# Fitting a minibinder to a bacterial VRR-NUC domain protein

How can a helical binder cover nonpolar side chains while satisfying the polar groups around them? This site on a bacterial VRR-NUC domain-containing protein poses that problem across strands, loops and a helix.

Target sequence: MTEQKIQKRILRFLKDIGAYPAKIVTGNRAGIPDILACVNGRFVAIEVKVPGKEATKLQDLHLQRIKEAGGVAFVAHGADEVREALMKAGLI

Starting 93-residue minibinder: QQEENDEEAEEILKVLELSVDSVVSSENLVTAWLDTMEFVIQIANDPEIIREAIDLLRRLKAKLKKKGASTEIIKKVDAVIDIGKEKLKKVKQ

A model of the two together, with the target as the first chain:
């Protein structure tokens, strides 16, 4: 499954649960996650990867900063991982 | 092309607006939020979108000052506001 198809499934899931997602398409800024969302007022950052691919070091650093701050930031390979991460954060 | 960038900027700006109250709890989260705002300003071509971004930054600054945020984070907010003001000049002429 392509990264683009995974992103579409994640965006659909986020919209279905009432979140406000945005996909980052324009520009090649290092470290900006693929999907940003507001879920119940919380800033959520999601880096999307196909199974077996890793986030870059810069992407990992940005996600880690958000996590250490008590924010919600993670790498996901599908909508099920997004659901699980949001449940762990108490957002759904 | 420019219309597509403005649509993307508007969508991202909405995420930032809806999350502004929650991010002030952590300066690292504010930093990530500011990086995203800088991206919005970079891609936006509609001056109204840029004005809305600057207004939201000013709202963030006021909230941070109310919570006693560090001068360091306030300087970061001011830097992004300055970027927005410069972009506004460029797109208007």
């Amino acid at each position: 499954m392509t990264e683009q198809k995974i992103q579409k499934r994640i965006l659909r899931f986020l919209k279905d649960i009432g979140a406000y997602p945005a996909k980052i398409v324009t520009g090649n800024r290092a470290g900006i996650p693929d999907i940003l969302a507001c879920v119940n007022g919380r800033f959520v950052a999601i880096e999307v990867k196909v199974p077996g691919k890793e986030a870059t070091k810069l992407q990992d650093l940005h996600l880690q900063r958000i996590k250490e701050a008590g924010g919600v930031a993670f790498v996901a390979h599908g909508a099920d991982e997004v659901r699980e991460a949001l449940m762990k954060a108490g957002l759904i | 092309q420019q219309e597509e960038n403005d649509e993307e900027a508007e969508e991202i700006l909405k995420v930032l607006e809806l999350s502004v109250d929650s991010v002030v709890s952590s300066e690292n989260l504010v930093t990530a939020w500011l990086d995203t705002m800088e991206f919005v300003i970079q891609i936006a071509n509609d001056p109204e979108i840029i004005r809305e971004a600057i207004d939201l930054l000013r709202r963030l600054k006021a909230k941070l000052k109310k919570k006693g945020a560090s001068t360091e984070i306030i300087k970061k907010v001011d830097a992004v506001i300055d970027i927005g003001k410069e972009k506004l000049k460029k797109v208007k002429q």

All structures and binding changes here come from computation, not laboratory measurement. Each variant is built on the incumbent, the best design so far, and its substitutions carry forward only if it takes over.

## 1. N5I/T36S/Q42E

Problem: Binder Asn5 hydrogen-bonds to target Thr26, Thr36 rests on target Leu36, and Gln42 grazes target Arg29. Is N5I/T36S/Q42E a predicted downgrade?

Solution: Yes, a large one. No reliable pose emerges. Losing a hydrogen-bonding amide and a packing methyl may both contribute.

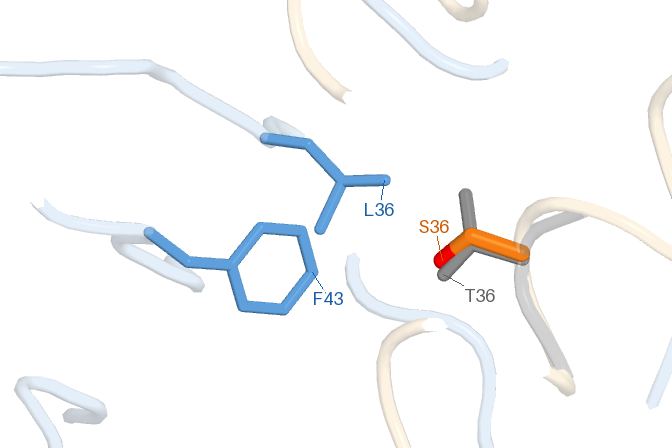
T36S overlaid on the earlier pose near target Leu36 and Phe43, with the old side chain gray, the new orange and the target blue. Only one of the repeated predictions is pictured each time, with dashes for its possible hydrogen bonds; some don't hold up in repeat predictions, and the text doesn't count them.

## 2. V15L/W33E/I43N

Problem: Binder Val15 nestles among target Tyr20, Leu36, Ala37 and Phe43. Trp33 brushes target Phe43, and Ile43 meets target Thr26. Does V15L/W33E/I43N favor binding or disfavor it?

Solution: It strongly disfavors predicted binding, leaving no dependable pose. Leucine may crowd the strands, while the polar replacements remove hydrophobic surface.

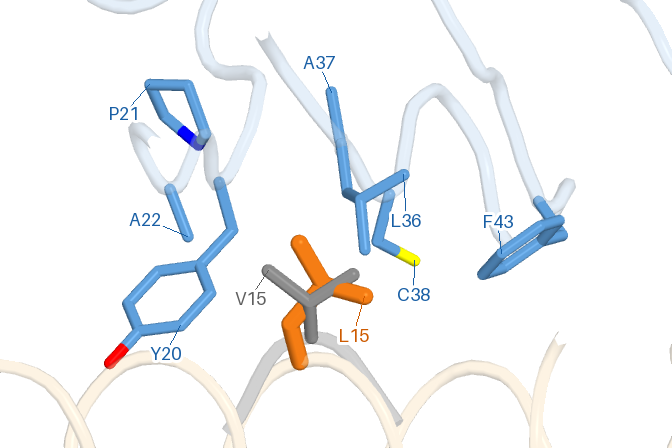
V15L among target Tyr20, Leu36, Ala37 and Phe43.

## 3. I12V/S22P/L29M

Problem: Binder Ile12 touches target Ile24, and Leu29 target Gly71. Ser22 contacts target Arg42 and hydrogen-bonds to the neighboring Gly41 backbone. Evaluate I12V/S22P/L29M against the incumbent.

Solution: It is predicted to underperform, and its placement is uncertain. Proline lacks serine's hydroxyl and may distort the first helix, though its effect is not isolated.

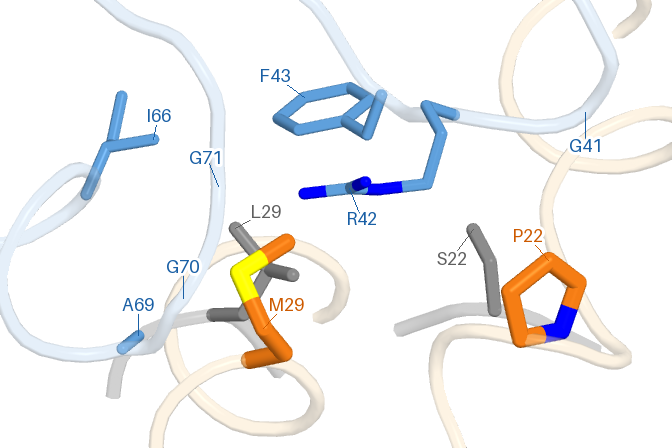
L29M and S22P near target Gly41, Arg42 and Gly71.

## 4. N28K/A32T

Problem: On the binder's second helix, Asn28 lies against target Ala69, while Ala32 scarcely reaches target Phe43 and Ile66. State how N28K/A32T alters the interaction.

Solution: The modelled interaction is greatly enhanced, making this the incumbent. Lys28 keeps the alanine contact, and Thr32 settles against target Ile66. Threonine may fill a gap, but either substitution could drive the gain.

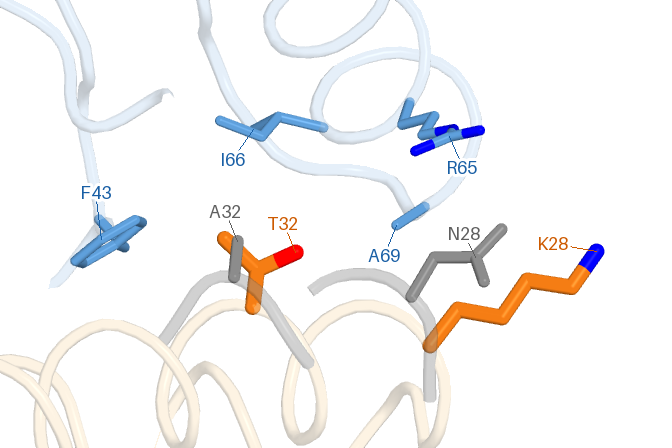
A32T and N28K beside target Phe43, Arg65, Ile66 and Ala69.

## 5. S19R/L29Y

Problem: Binder Ser19 sits against target Phe43, and Leu29 against target Ala69 and Gly71. Is S19R/L29Y a stronger predicted binder?

Solution: No, much weaker, with no trustworthy pose. Both replacements may be too bulky for these close approaches.

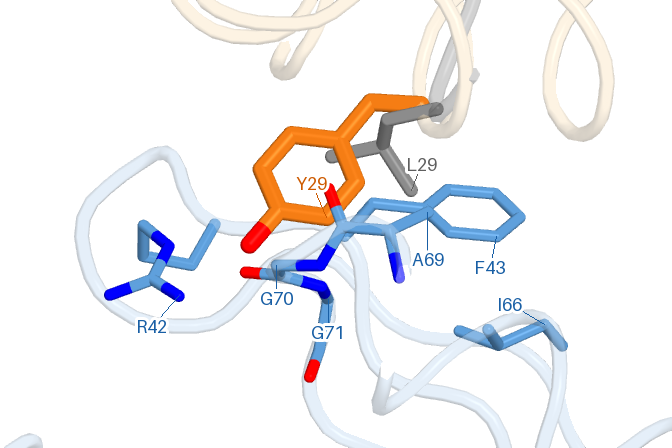
L29Y overlaid on the earlier pose near target Phe43, Ala69 and Gly71.

## 6. L18E/S22I/L29Y

Problem: Binder Leu18 covers target Tyr20 and Cys38, Ser22 bonds to the target's Gly41 backbone, and Leu29 meets target Ala69 and Gly71. Say we introduce L18E/S22I/L29Y: gain, loss or no real change?

Solution: A large predicted loss. No convincing complex forms, plausibly because a charge lands on nonpolar surface, a hydrogen bond disappears and bulk increases.

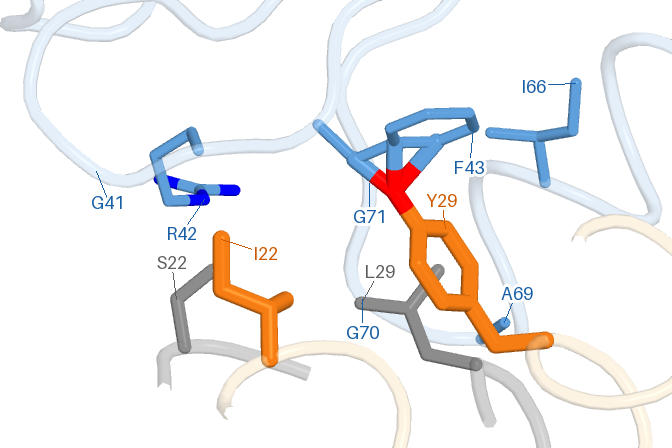
L29Y and S22I near target Gly41, Ala69 and Gly71.

## 7. K28V

Problem: Binder Lys28 leans on target Ala69. Should K28V be considered a downgrade?

Solution: Yes, a predicted downgrade. Valine contacts target Arg65 and Ala69, but hydrogen bonds vanish from binder Ser26 to target Ala69 and binder Asn5 to target Thr26. The branched side chain may shift the binder's seating.

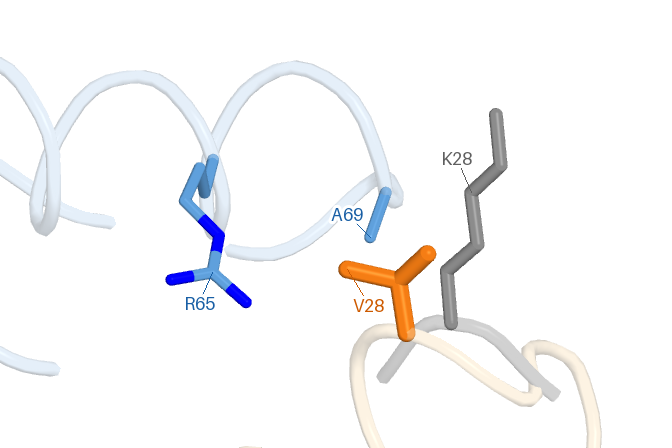
K28V beside target Arg65 and Ala69.

## 8. T36V

Problem: Binder Thr36, on the second helix, now only skims target Leu36 and Phe43. Does T36V favor binding or disfavor it?

Solution: It favors predicted binding and becomes the incumbent. Val36 presses against target Leu36, while target Phe43 gains binder Thr32 and loses Val15. Exchanging a hydroxyl for a methyl likely suits this oily patch.

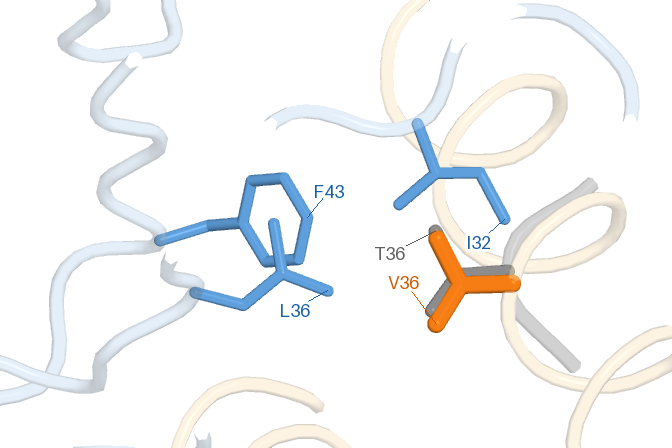
T36V near target Ile32, Leu36 and Phe43.

## 9. E8I/L18Y

Problem: Binder Glu8 hydrogen-bonds to the backbone of target Val25 and Thr26, and to that threonine's side chain. Leu18 covers target Tyr20 and Cys38. Evaluate E8I/L18Y.

Solution: It is expected to underperform badly. Tyr18 keeps leucine's partners, but Ile8 only grazes target Lys23 and Val25. The missing hydrogen bonds are the likelier cause.

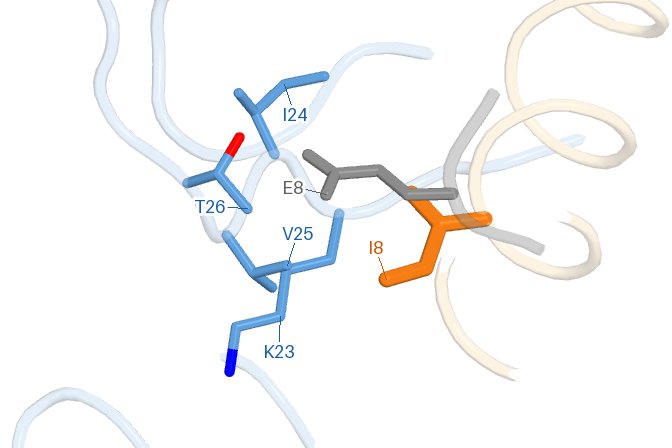
E8I beside target Lys23, Val25 and Thr26.

## 10. E8D

Problem: Binder Glu8 reaches from the first helix to the target's Val25–Thr26 loop. State how E8D alters the interaction.

Solution: The computed interaction is sharply diminished. Asp8 finds no lasting contact, and binder Asn5 and Ile43 lose target Thr26. Aspartate keeps the charge but is one methylene shorter, so reach appears crucial.

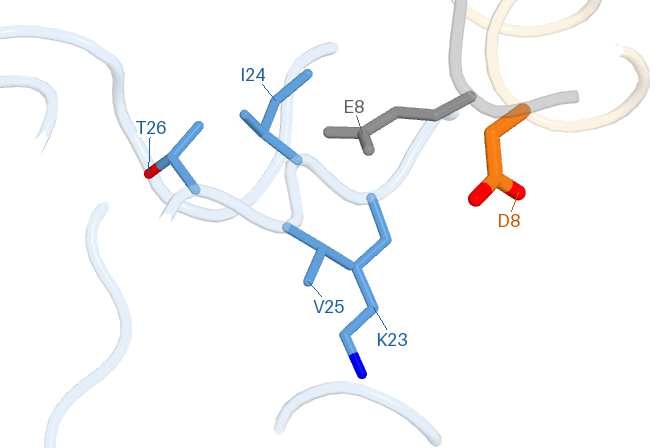
E8D beside target Val25 and Thr26.

## 11. E11S/S19Y

Problem: Binder Glu11 rests on target Ala22, and Ser19 on target Phe43. Is E11S/S19Y a stronger predicted binder?

Solution: No, far weaker, without a reliable pose. Tyrosine may not fit against the strands, although shortening residue 11 could also matter.

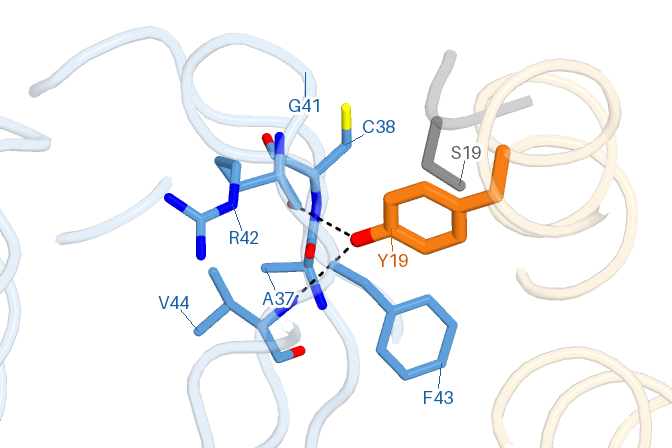
S19Y near target Cys38, Gly41 and Phe43.

## 12. E11Q/S19H/L29A

Problem: Binder Glu11 contacts target Ala22, Ser19 target Phe43, and Leu29 target Ala69 and Gly71. Say we introduce E11Q/S19H/L29A: gain, loss or no real change?

Solution: A large predicted loss, with the placement unresolved. Histidine may crowd the interface while alanine leaves a hollow.

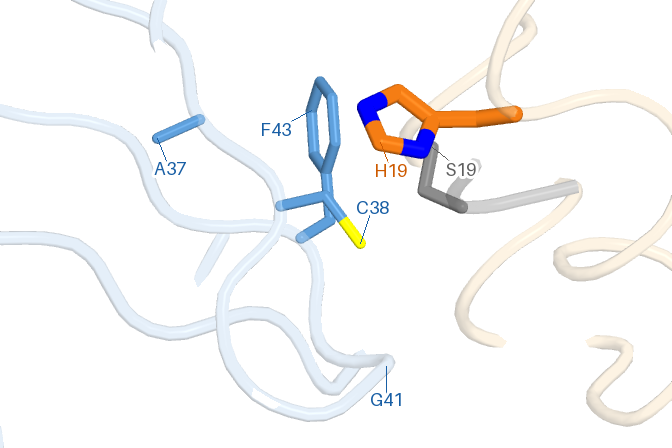
S19H near target Cys38, Gly41 and Phe43.

## 13. E11Q/I12V

Problem: Binder Glu11 and Ile12 meet target strand residues Ala22 and Ile24, respectively. Is E11Q/I12V a predicted downgrade?

Solution: No, essentially a lateral move, so the incumbent stays. Gln11 brushes target Tyr20, Ala22 and Lys23; Val12 brushes target Ala22, Ile24 and Leu36. This tolerance suggests that other substitutions caused the losses in variants 3 and 12.

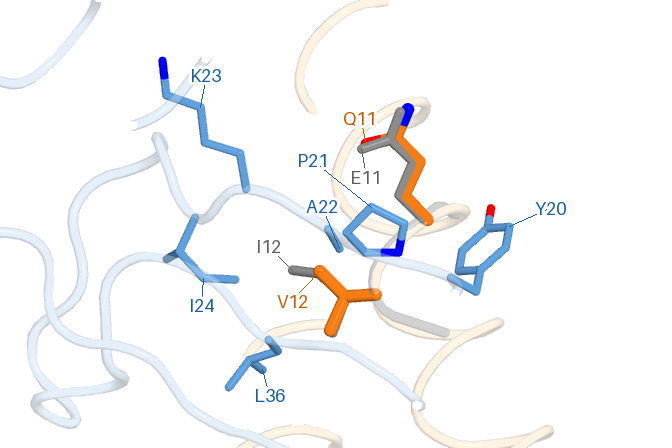
E11Q and I12V near target Ala22, Lys23 and Ile24.

## 14. S19I

Problem: Binder Ser19, on the first helix, abuts target Phe43. Does S19I favor binding or disfavor it?

Solution: It disfavors predicted binding. Ile19 reaches target Leu36, Cys38 and Phe43, but binder Asn5 and Glu8 each lose a hydrogen bond to target Thr26. Added bulk may lever the helix away from that loop.

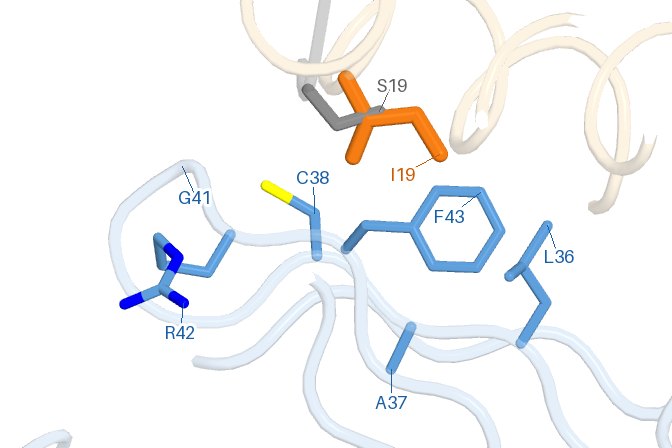
S19I among target Leu36, Cys38 and Phe43.

## 15. S26N

Problem: Binder loop residue Ser26 hydrogen-bonds to the backbone of target Ala69. Evaluate S26N.

Solution: It is predicted to underperform. Asn26 keeps the bond and adds packing there, while binder Thr32 loses target Phe43 and Val15 regains it. These contacts do not clearly explain the decline.

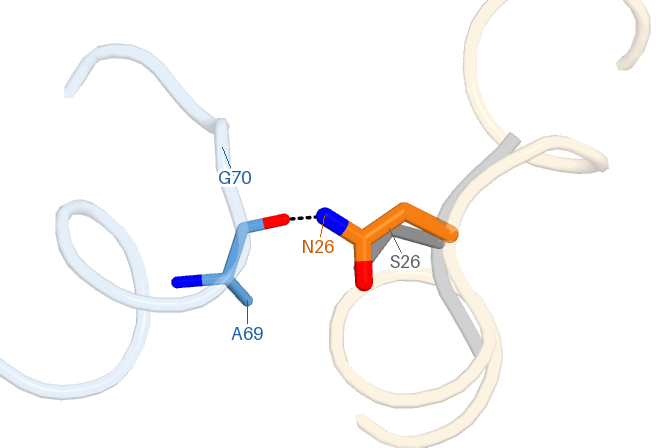
S26N beside target Ala69 and Gly70.

## 16. S26N/L29M/T32I

Problem: Binder Ser26 bonds to target Ala69, Leu29 touches target Ala69 and Gly71, and Thr32 meets target Phe43 and Ile66. State how S26N/L29M/T32I alters the interaction.

Solution: The predicted interaction is enhanced, giving a new incumbent. Asn26 keeps the backbone bond, Met29 spans target Phe43 and Ala69, and binder Ile32 lies against target Arg65 and Ile66. Binder Asp35 gains a salt bridge to that arginine. Since S26N alone fares worse, the benefit probably involves L29M, T32I or both.

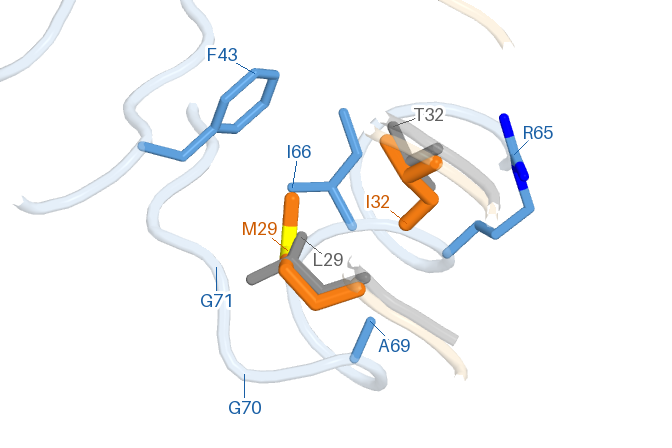
L29M and T32I near target Phe43, Arg65, Ile66 and Ala69.

## What this target wants

The best design is variant 16, which carries S26N/N28K/L29M/A32I/T36V relative to the start and is predicted to bind far better.

Final sequence: QQEENDEEAEEILKVLELSVDSVVSNEKMVTIWLDVMEFVIQIANDPEIIREAIDLLRRLKAKLKKKGASTEIIKKVDAVIDIGKEKLKKVKQ

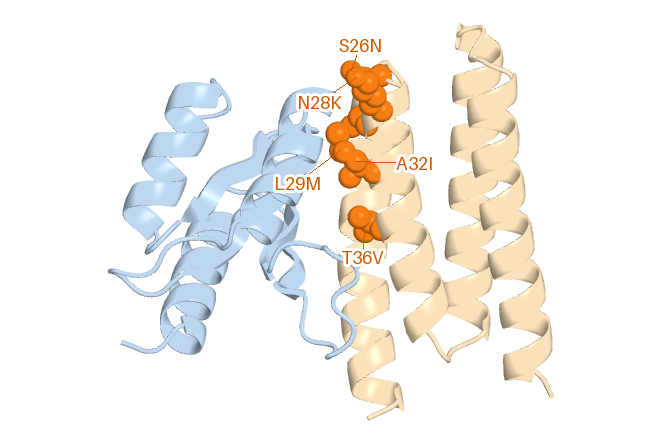
The final complex, with the target pale blue, the binder pale orange and side chains changed from the start as orange spheres.

On the binder's first helix, the predictions favor glutamate at 8, long enough to hydrogen-bond to the target's Val25–Thr26 loop, and a small residue at 19. The best design also retains Val15 and Leu18 against the strands and Ser22 bonded to target Gly41, though none is tested alone. Positions 11 and 12 tolerate conservative changes.

On the second helix, they favor lysine over valine at 28 and nonpolar valine at 36. Methionine at 29 and isoleucine at 32 do well together, covering target Phe43 and the nearby helix.

The predictions argue against shortening Glu8, enlarging Ser19, or gaining local packing at the expense of hydrogen bonds to target Thr26.